The target was a type II toxin-antitoxin system mRNA interferase toxin of the RelE/StbE family, from Paracoccaceae, or possibly one domain of it.

Target sequence: MPSARPDWTDEARQDLAAIIAYIAADNPAAADAFLDRIIDRTDSLPHHPHAFRKGRLPGTREMVLHPHYILVYAPRADGILILRLLHSARNWP

Starting minibinder, 85 residues: MESEKDEKMARKLVKLALILAKAFAEKVFEKRRKKGGGSESEFESEEEYRKIFTAAALKALIKLYLIFPDISPELLIRPFEELLR

This is the structural model for those sequences.
């Protein structure tokens, strides 16, 4: 497929950076492992765009990355758009 | 405008890479010290630590670049080199 790697919104990129920093402040090894998991799981999304549960917003889906973190994404005709990376207890939208 | 966002994000990602590298290098260096014994000089141990740290930092930066490939490598590399000195 031509667009193998997902796109990230600016908000999703900020979410990633904030969460990695938060985890790293307490447990840098866990933050590194979480980053590895994010890379692995997002690289697989274009191959299985509808594999995960439907999201809270129409047209979105949610992938659990960790017991407390979810990735919100939208499958599109031209690939995957990652919208947010959220702590699961957070109100969103 | 997006270029400024990319520069700001790039600096943040480099700092994250160095934080991850420090924690990893400390664990690896501690493990090597226990395994190899501590007969080396303090200077040699510091040089070994910096080699481990540099390798870990480069690995972390490459992982971050895989996620954000639309960020210019120059935006990541220069602050990375400045912080490793």
């Amino acid at each position: 497929m031509p667009s193998a790697r997902p796109d990230w919104t600016d908000e999703a990129r900020q979410d990633l950076a904030a969460i990695i920093a938060y985890i790293a402040a307490d447990n840098p090894a866990a933050a590194d492992a979480f980053l590895d998991r994010i890379i692995d799981r997002t690289d697989s999304l274009p191959h299985h765009p509808h594999a995960f549960r439907k999201g809270r917003l129409p047209g979105t889906r949610e992938m659990v990355l960790h017991p407390h973190y979810i990735l919100v994404y939208a499958p599109r005709a031209d690939g995957i758009l990652i919208l947010r990376l959220l702590h699961s207890a957070r109100n969103w939208p | 405008m997006e270029s400024e966002k990319d520069e700001k994000m790039a600096r943040k990602l480099v700092k994250l890479a160095l934080i991850l590298a420090k924690a990893f290098a400390e664990k690896v260096f501690e493990k090597r010290r226990k395994k190899g014994g501590g007969s080396e000089s303090e200077f040699e141990s510091e040089e070994e630590y910096r080699k481990i740290f540099t390798a870990a930092a480069l690995k972390a930066l490459i992982k971050l670049y895989l996620i954000f490939p639309d960020i210019s490598p120059e935006l990541l590399i220069r602050p990375f080199e400045e912080l490793l000195r």

The site on the target was mostly helical. It combined small alanines (Ala17, Ala21, Ala24, Ala29, Ala31) and larger nonpolar residues (Leu16, Ile20, Pro28, Leu35, Ile39) with the polar or charged Asp10, Arg13, Gln14, Asp32 and Asp36. Target Arg5 and Trp8 lay in loop structure.

All structures and outcomes were computed from models of the complex, and none was measured. Each round mutated the parent sequence, meaning the best binder so far, and compared the result with it.

## Round 1: position 27

Lysine 27, in binder helix 1, was changed to arginine. The starting design could not be placed reliably on the target, so the lysine had no assignable partners. Predicted binding was probably indistinguishable from that of the parent sequence, which was retained. Exchanging one long, positive side chain for another left the placement unresolved.

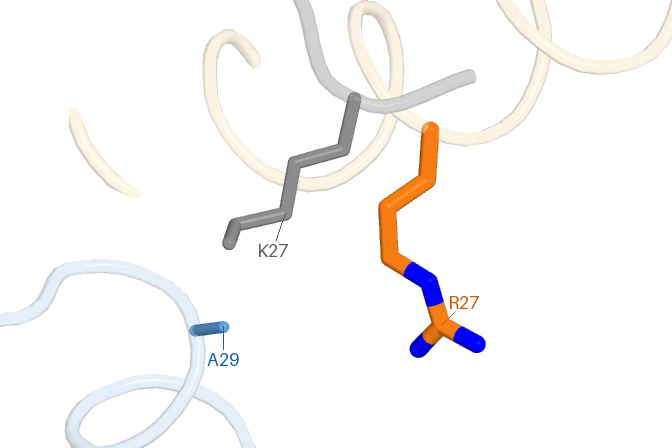
Lysine 27 to arginine, with the old side chain in gray, the new one in orange and target Ala29 in blue. Dashes in these pictures mark polar contacts in a single prediction; the discussion ignores those that don't recur across predictions.

## Round 2: positions 20 and 66

Leucine 20 to lysine, in helix 1, was paired with leucine 66 to valine, in helix 2. Neither leucine had dependable contacts. In the predictions, the pair appeared to compromise binding and was dropped. The variant also lacked a reliable pose, so contacts could not explain the decline.

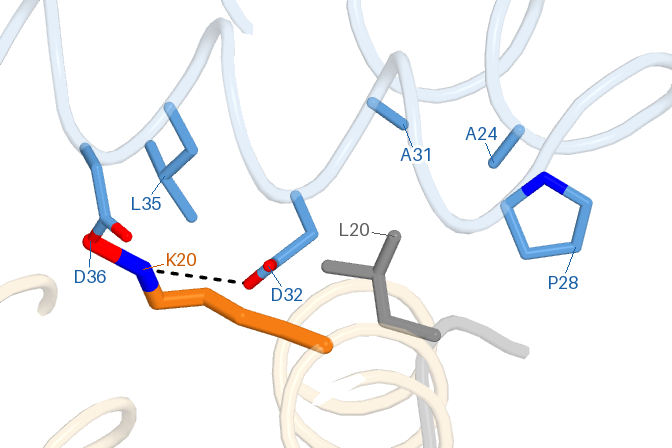
Leucine 20 to lysine, with target Ala24, Pro28, Ala31, Asp32, Leu35 and Asp36.

## Round 3: position 69

Proline 69, a binder loop residue with no assignable contacts, was changed to threonine. With threonine in place, the modelled binder outperformed the parent sequence and replaced it.

The complex now had a defined pose, in which Thr69 rested against target Arg5. Proline restricts the backbone and has no amide hydrogen, so removing it may have let the loop and the adjoining end of helix 2 settle onto the target.

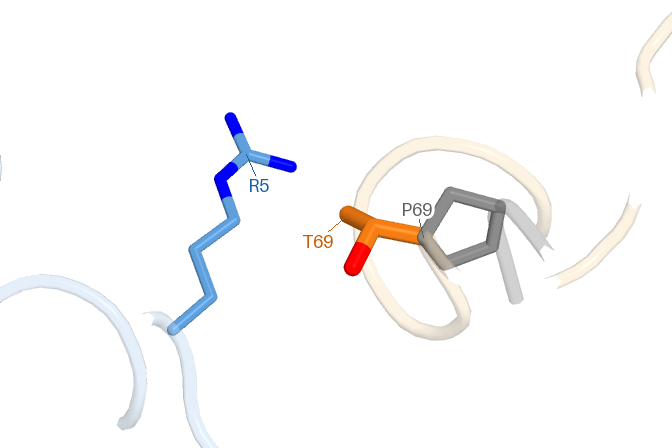
Proline 69 to threonine, with target Arg5.

## Round 4: position 70

Aspartate 70, a loop residue that formed a salt bridge with target Arg13, was changed to glutamine. Computed binding was about level with the parent sequence, and the mutation was not kept. Gln70 only grazed target Arg5, Asp7 and Arg13. The salt bridge seemed to bring little net benefit, perhaps because it also put a negative charge near target Asp7.

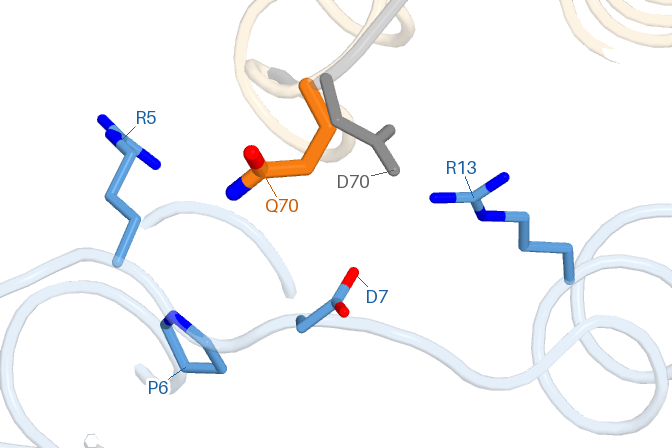
Aspartate 70 to glutamine, with target Arg5, Pro6, Asp7 and Arg13.

## Round 5: positions 20 and 63

The mutations were leucine 20 to phenylalanine and lysine 63 to serine. Binder Leu20 lay against target Ile20 and Ala24. Lys63, in helix 2, formed salt bridges with target Asp32 and Asp36 and leaned on target Leu35 and Ile39.

The pair was predicted to compromise binding severely and was discarded. No reliable pose remained. Serine offers neither lysine's charge nor its long hydrocarbon stem, and phenylalanine may have crowded its neighbors, but the two effects could not be separated.

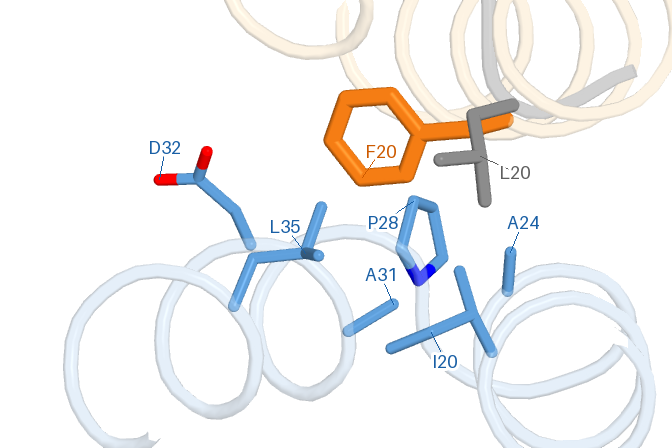
Leucine 20 to phenylalanine, with target Ile20, Ala24, Pro28, Ala31, Asp32 and Leu35.

## Round 6: position 64

Leucine 64, which only brushed target Leu35 from helix 2, was changed to phenylalanine. With this mutation, the binder outperformed the parent sequence in the model and was carried forward.

Phe64 packed against target Leu35, suggesting that the larger ring filled space that leucine had left open. In helix 1, binder Asp6 gained a salt bridge with target Arg13, Met9 reached target Gln14, and Lys12 reached target Ala17. Binder Leu20 lost its packing with target Ile20, and Lys59 lost its salt bridge with target Asp32.

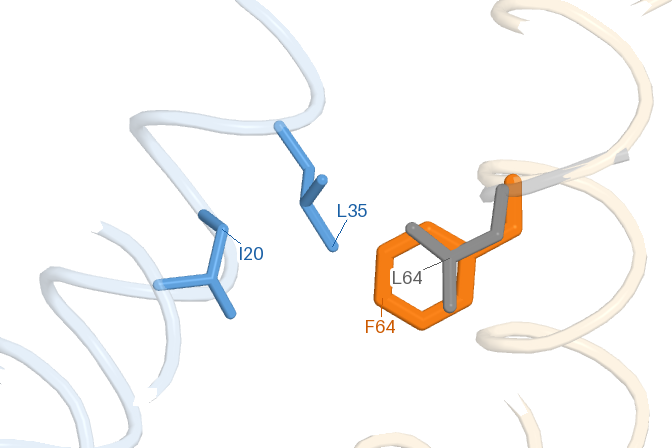
Leucine 64 to phenylalanine, with target Ile20 and Leu35.

## Round 7: position 27

Lysine 27 to arginine came up again, now in a defined pose where the lysine had no consistent target partner. Predicted binding was probably no different, and the parent sequence stood. Arg27 merely skimmed target Ala29, as might be expected at the rim of an interface.

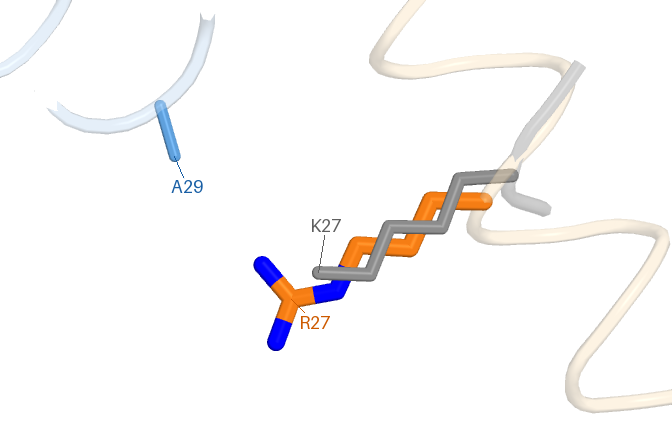
Lysine 27 to arginine, with target Ala29.

## Round 8: position 16

Binder leucine 16, which lay across target Ala17, Ile20 and Ala21 from helix 1, was changed to tyrosine. The calculations pointed to a large loss of binding, and leucine stayed.

Tyr16 still met target Ala17 and Ala21 but no longer Ile20. Binder Asp6 and Lys12 lost their contacts with target Arg13 and Ala17, while binder Lys27 and Lys59 picked up target Pro28 and Asp32. An alanine-rich surface lets a helix approach closely, so the long, polar-tipped ring probably disturbed that fit.

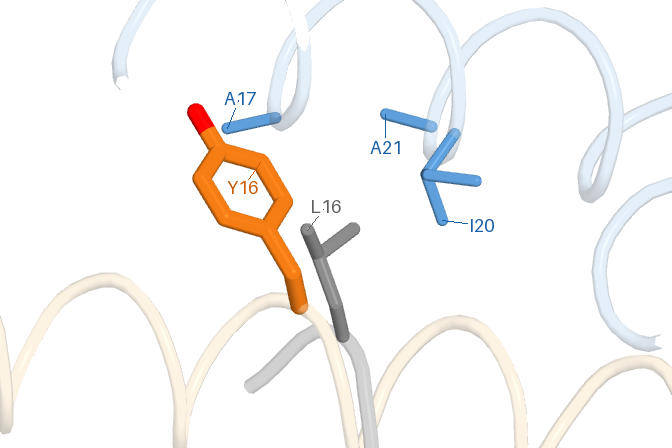
Binder leucine 16 to tyrosine, with target Ala17, Ile20 and Ala21.

## Round 9: positions 23 and 67

Alanine 23 to leucine was combined with isoleucine 67 to valine. Ala23, in helix 1, touched target Pro28. Ile67, in helix 2, nestled among target Trp8, Leu16, Ile38 and Ile39, with a backbone hydrogen bond to that tryptophan.

With both in place, the modelled binder underperformed the parent sequence and was set aside. Leu23 added contact with target Ala24, but Val67 lost target Leu16 and the hydrogen bond, and binder Lys12 left target Ala17. Valine may have underfilled the hydrophobic pocket, although extra bulk at position 23 could also have contributed.

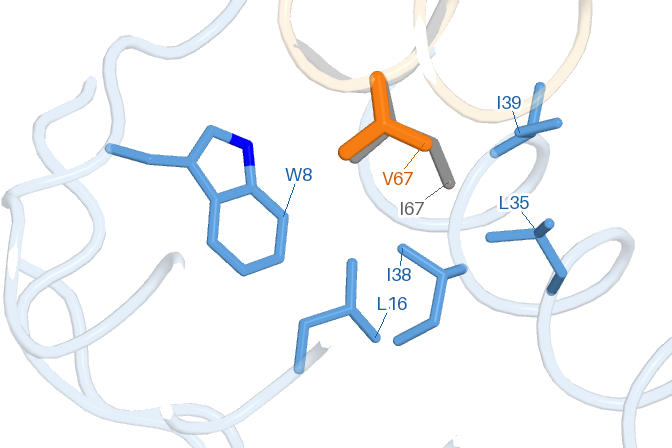
Isoleucine 67 to valine, with target Trp8, Leu16, Leu35, Ile38 and Ile39.

## Round 10: positions 12 and 66

The mutations were lysine 12 to asparagine and leucine 66 to alanine. Lys12, in helix 1, hydrogen-bonded to target Gln14 and touched Ala17. Leu66 met target Ile39 and made a backbone hydrogen bond to target Arg5.

The variant was modelled as probably looser than the parent sequence and was not kept. Ala66 preserved both interactions, whereas Asn12 had no lasting partner. Binder Asp6 and Met9 lost target Arg13 and Gln14, while binder Phe24 and Lys27 gained target Pro28. This suggested, without isolating it, that the shorter residue at position 12 loosened the start of helix 1.

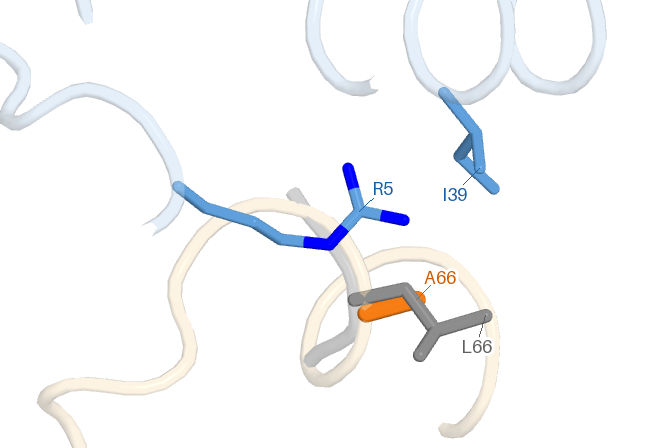
Leucine 66 to alanine, with target Arg5 and Ile39.

## Round 11: positions 20 and 70

Leucine 20 to valine came with aspartate 70 to leucine. Binder Leu20 now rested on target Pro28, and Asp70 paired with target Arg13 while lying near the like charge of target Asp7.

The mutations appeared to weaken predicted binding and were dropped. Val20 made only glancing contact with target Ile20, Ala24 and Pro28, as did Leu70 with target Asp7 and Arg13. Since giving up the salt bridge had been tolerated in round 4, valine's shorter reach or a nonpolar leucine between charged groups seemed likelier causes.

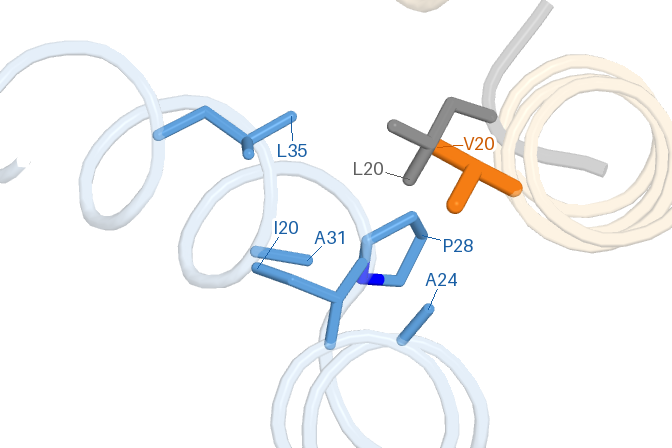
Leucine 20 to valine, with target Ile20, Ala24, Pro28, Ala31 and Leu35.

## Round 12: positions 23 and 67

Alanine 23 to leucine returned, this time with isoleucine 67 to phenylalanine. As before, Ala23 touched target Pro28, and Ile67 sat among target Trp8, Leu16, Ile38 and Ile39.

With these mutations, predicted binding fell far below that of the parent sequence, which stayed. The variant could not be placed with confidence. It differed from the round 9 variant only at position 67, suggesting that this pocket tolerated a rigid aromatic ring even less than a smaller side chain.

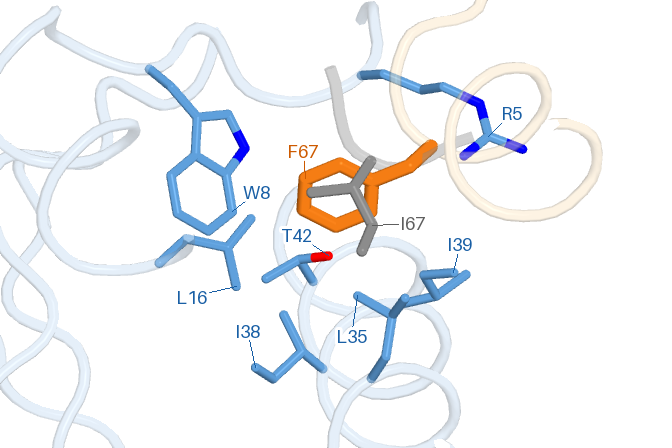
Isoleucine 67 to phenylalanine, with target Arg5, Trp8, Leu16, Leu35, Ile38, Ile39 and Thr42.

## Round 13: positions 1, 23 and 70

Three mutations came together: methionine 1 to proline, alanine 23 to glycine and aspartate 70 to histidine. Met1 had no regular partner, Ala23 touched target Pro28, and Asp70 bridged to target Arg13 near Asp7. The variant was predicted to be probably tighter and became the parent sequence.

His70 lay against target Arg13 and hydrogen-bonded to it, Gly23 scarcely reached target Pro28, and Pro1 stayed unengaged. Binder Leu20 gained target Ala31, Phe64 gained target Ile20, and Ile67 made a backbone hydrogen bond to target Arg13. Binder Asp6 and Met9 both lost that arginine, and Met9 also lost target Gln14. Histidine may have engaged the arginine without repelling Asp7, and glycine may have allowed a closer approach, but no single mutation could be credited.

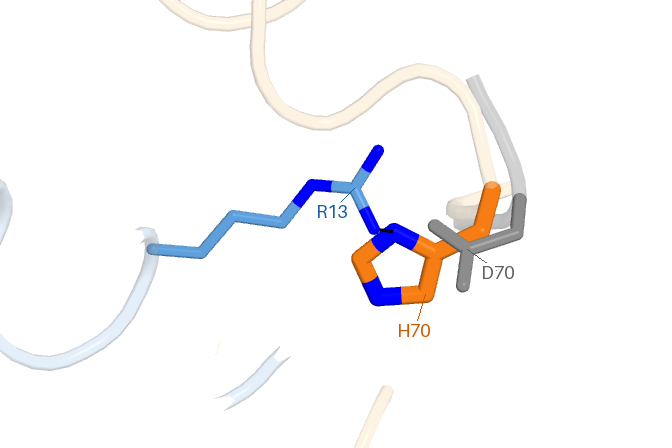
Aspartate 70 to histidine, with target Arg13 and the old binder laid onto the new pose.

## Round 14: positions 67 and 68

Isoleucine 67 to proline was paired with phenylalanine 68 to glycine. Ile67 contacted target Trp8 and Leu16 and had the backbone hydrogen bond to Arg13. Phe68, in the following loop, covered target Arg13 and Leu16.

Computed binding appeared to suffer greatly, and the pair was rejected. The defined pose disappeared. Proline could have distorted the end of helix 2, while glycine removed a large nonpolar surface, and either might have been enough.

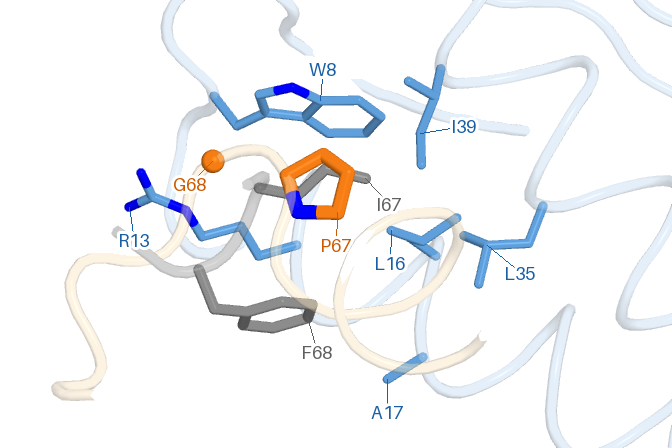
Isoleucine 67 to proline and phenylalanine 68 to glycine, laid onto the earlier design's pose, with target Trp8, Arg13, Leu16, Ala17, Leu35 and Ile39.

## Round 15: positions 16 and 79

The mutations were binder leucine 16 to isoleucine and proline 79 to threonine. The leucine now packed only against target Ala21, and the proline, in helix 3, had no persistent target contact. With both in place, the binder was predicted to outperform the parent sequence, and both were carried forward.

Ile16 spanned target Ala17 and Ala21. Binder Met9 regained target Gln14 and Ile19 met target Ala24, although Phe64 lost target Ile20 and His70 lost its hydrogen bond. Isoleucine's compact branching may have suited the alanine patch. Thr79 remained off the interface, but removing a proline from helix 3 could have helped indirectly.

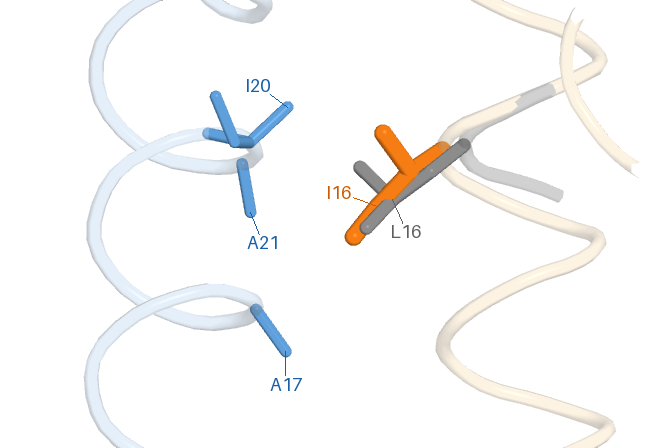
Binder leucine 16 to isoleucine, with target Ala17, Ile20 and Ala21.

## Round 16: position 64

Phenylalanine 64, seated against target Leu35, was changed to valine. Modelled binding was probably far looser than in the parent sequence, so phenylalanine stayed.

Val64 hardly reached target Leu35. Contacts regained by binder Lys12, Ile67 and His70, with target Ala17, Ile39 and Arg13 respectively, did not compensate. Together with round 6, this suggested that position 64 needed enough bulk to span the gap to the target.

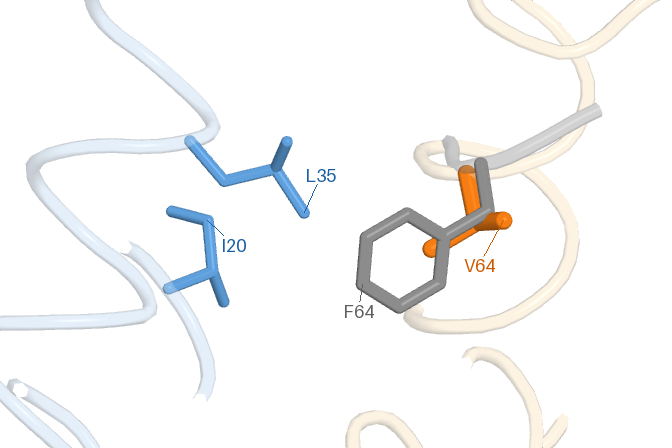
Phenylalanine 64 to valine, with target Ile20 and Leu35.

## Round 17: positions 12 and 63

Lysine 12 to glutamine was combined with lysine 63 to tyrosine. Lys12 now only brushed target Ala17, while Lys63 still bridged target Asp32 and Asp36 and lay along Leu35 and Ile39.

The pair appeared to compromise computed binding and was dropped. Gln12 made the same faint contact as lysine. Tyr63 kept the nonpolar packing and hydrogen-bonded to target Asp36, but could not form salt bridges. Binder Lys59 took up both aspartates, while Met9 and Leu66 lost target Gln14 and Ile39. Losing the charge at position 63 was a plausible cause, though position 12 could not be excluded.

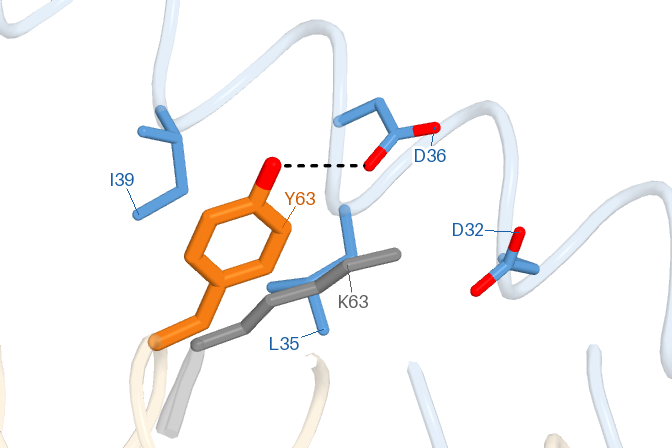
Lysine 63 to tyrosine, with target Asp32, Leu35, Asp36 and Ile39.

## Round 18: position 66

Leucine 66, which rested against target Arg5 and Ile39, was changed to serine. With serine in place, the binder roughly matched the parent sequence in the predictions, and leucine was retained. Ser66 touched both residues only lightly, implying that side-chain packing here contributed little.

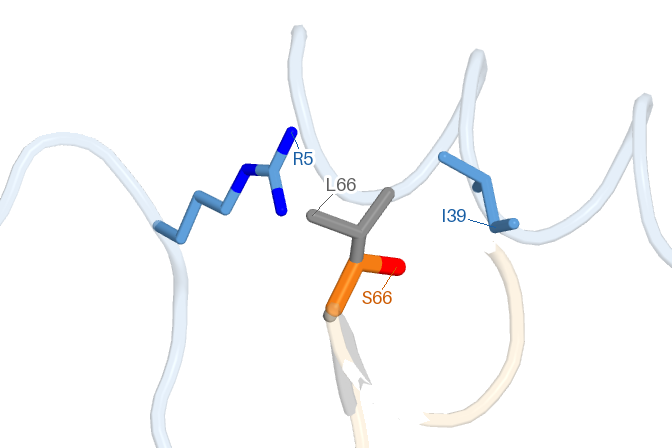
Leucine 66 to serine, with target Arg5 and Ile39.

## The resulting design

The best design came from round 15 and was predicted to bind far better than the start. It carried the new residues Pro1, Ile16, Gly23, Phe64, Thr69, His70 and Thr79, and its interface was modelled with confidence.

Final sequence: PESEKDEKMARKLVKIALILAKGFAEKVFEKRRKKGGGSESEFESEEEYRKIFTAAALKALIKFYLIFTHISPELLIRTFEELLR

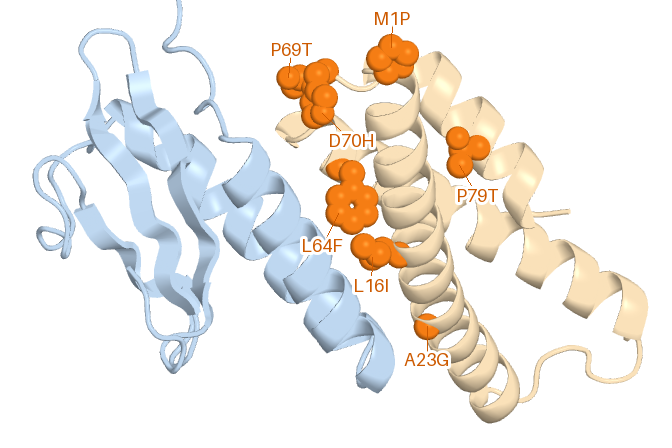
The whole final complex, with the target in pale blue, the binder in pale orange and side chains that differ from the start as orange spheres.

## What the predictions favored

The predictions favored a closely fitted nonpolar cluster around the end of binder helix 2. Phenylalanine at 64, against target Leu35, had the clearest support, beating both leucine and valine in single mutations. Isoleucine at 67 fitted target Trp8 and Leu16, phenylalanine at 68 covered target Arg13 and Leu16, and lysine at 63 complemented target Asp32 and Asp36, though these positions were only varied in combinations. In the loop, threonine was preferred to proline at 69, and histidine at 70 sat against target Arg13, where a negative charge appeared dispensable.

Along helix 1, the models favored medium-sized aliphatic side chains. Binder Ile16, Ile19 and Leu20 covered the target's alanines and Pro28, with a small residue at 23. Binder Met9 met target Gln14, and Lys5 formed a salt bridge with target Asp10. Positions 27 and 66 tolerated their single mutations.

The predictions argued most directly against tyrosine at binder position 16 and a small side chain at 64. With less certainty, they also disfavored replacing Leu20 or Lys12, enlarging position 23, removing the charge at 63, resizing Ile67, or putting proline and glycine at 67 and 68.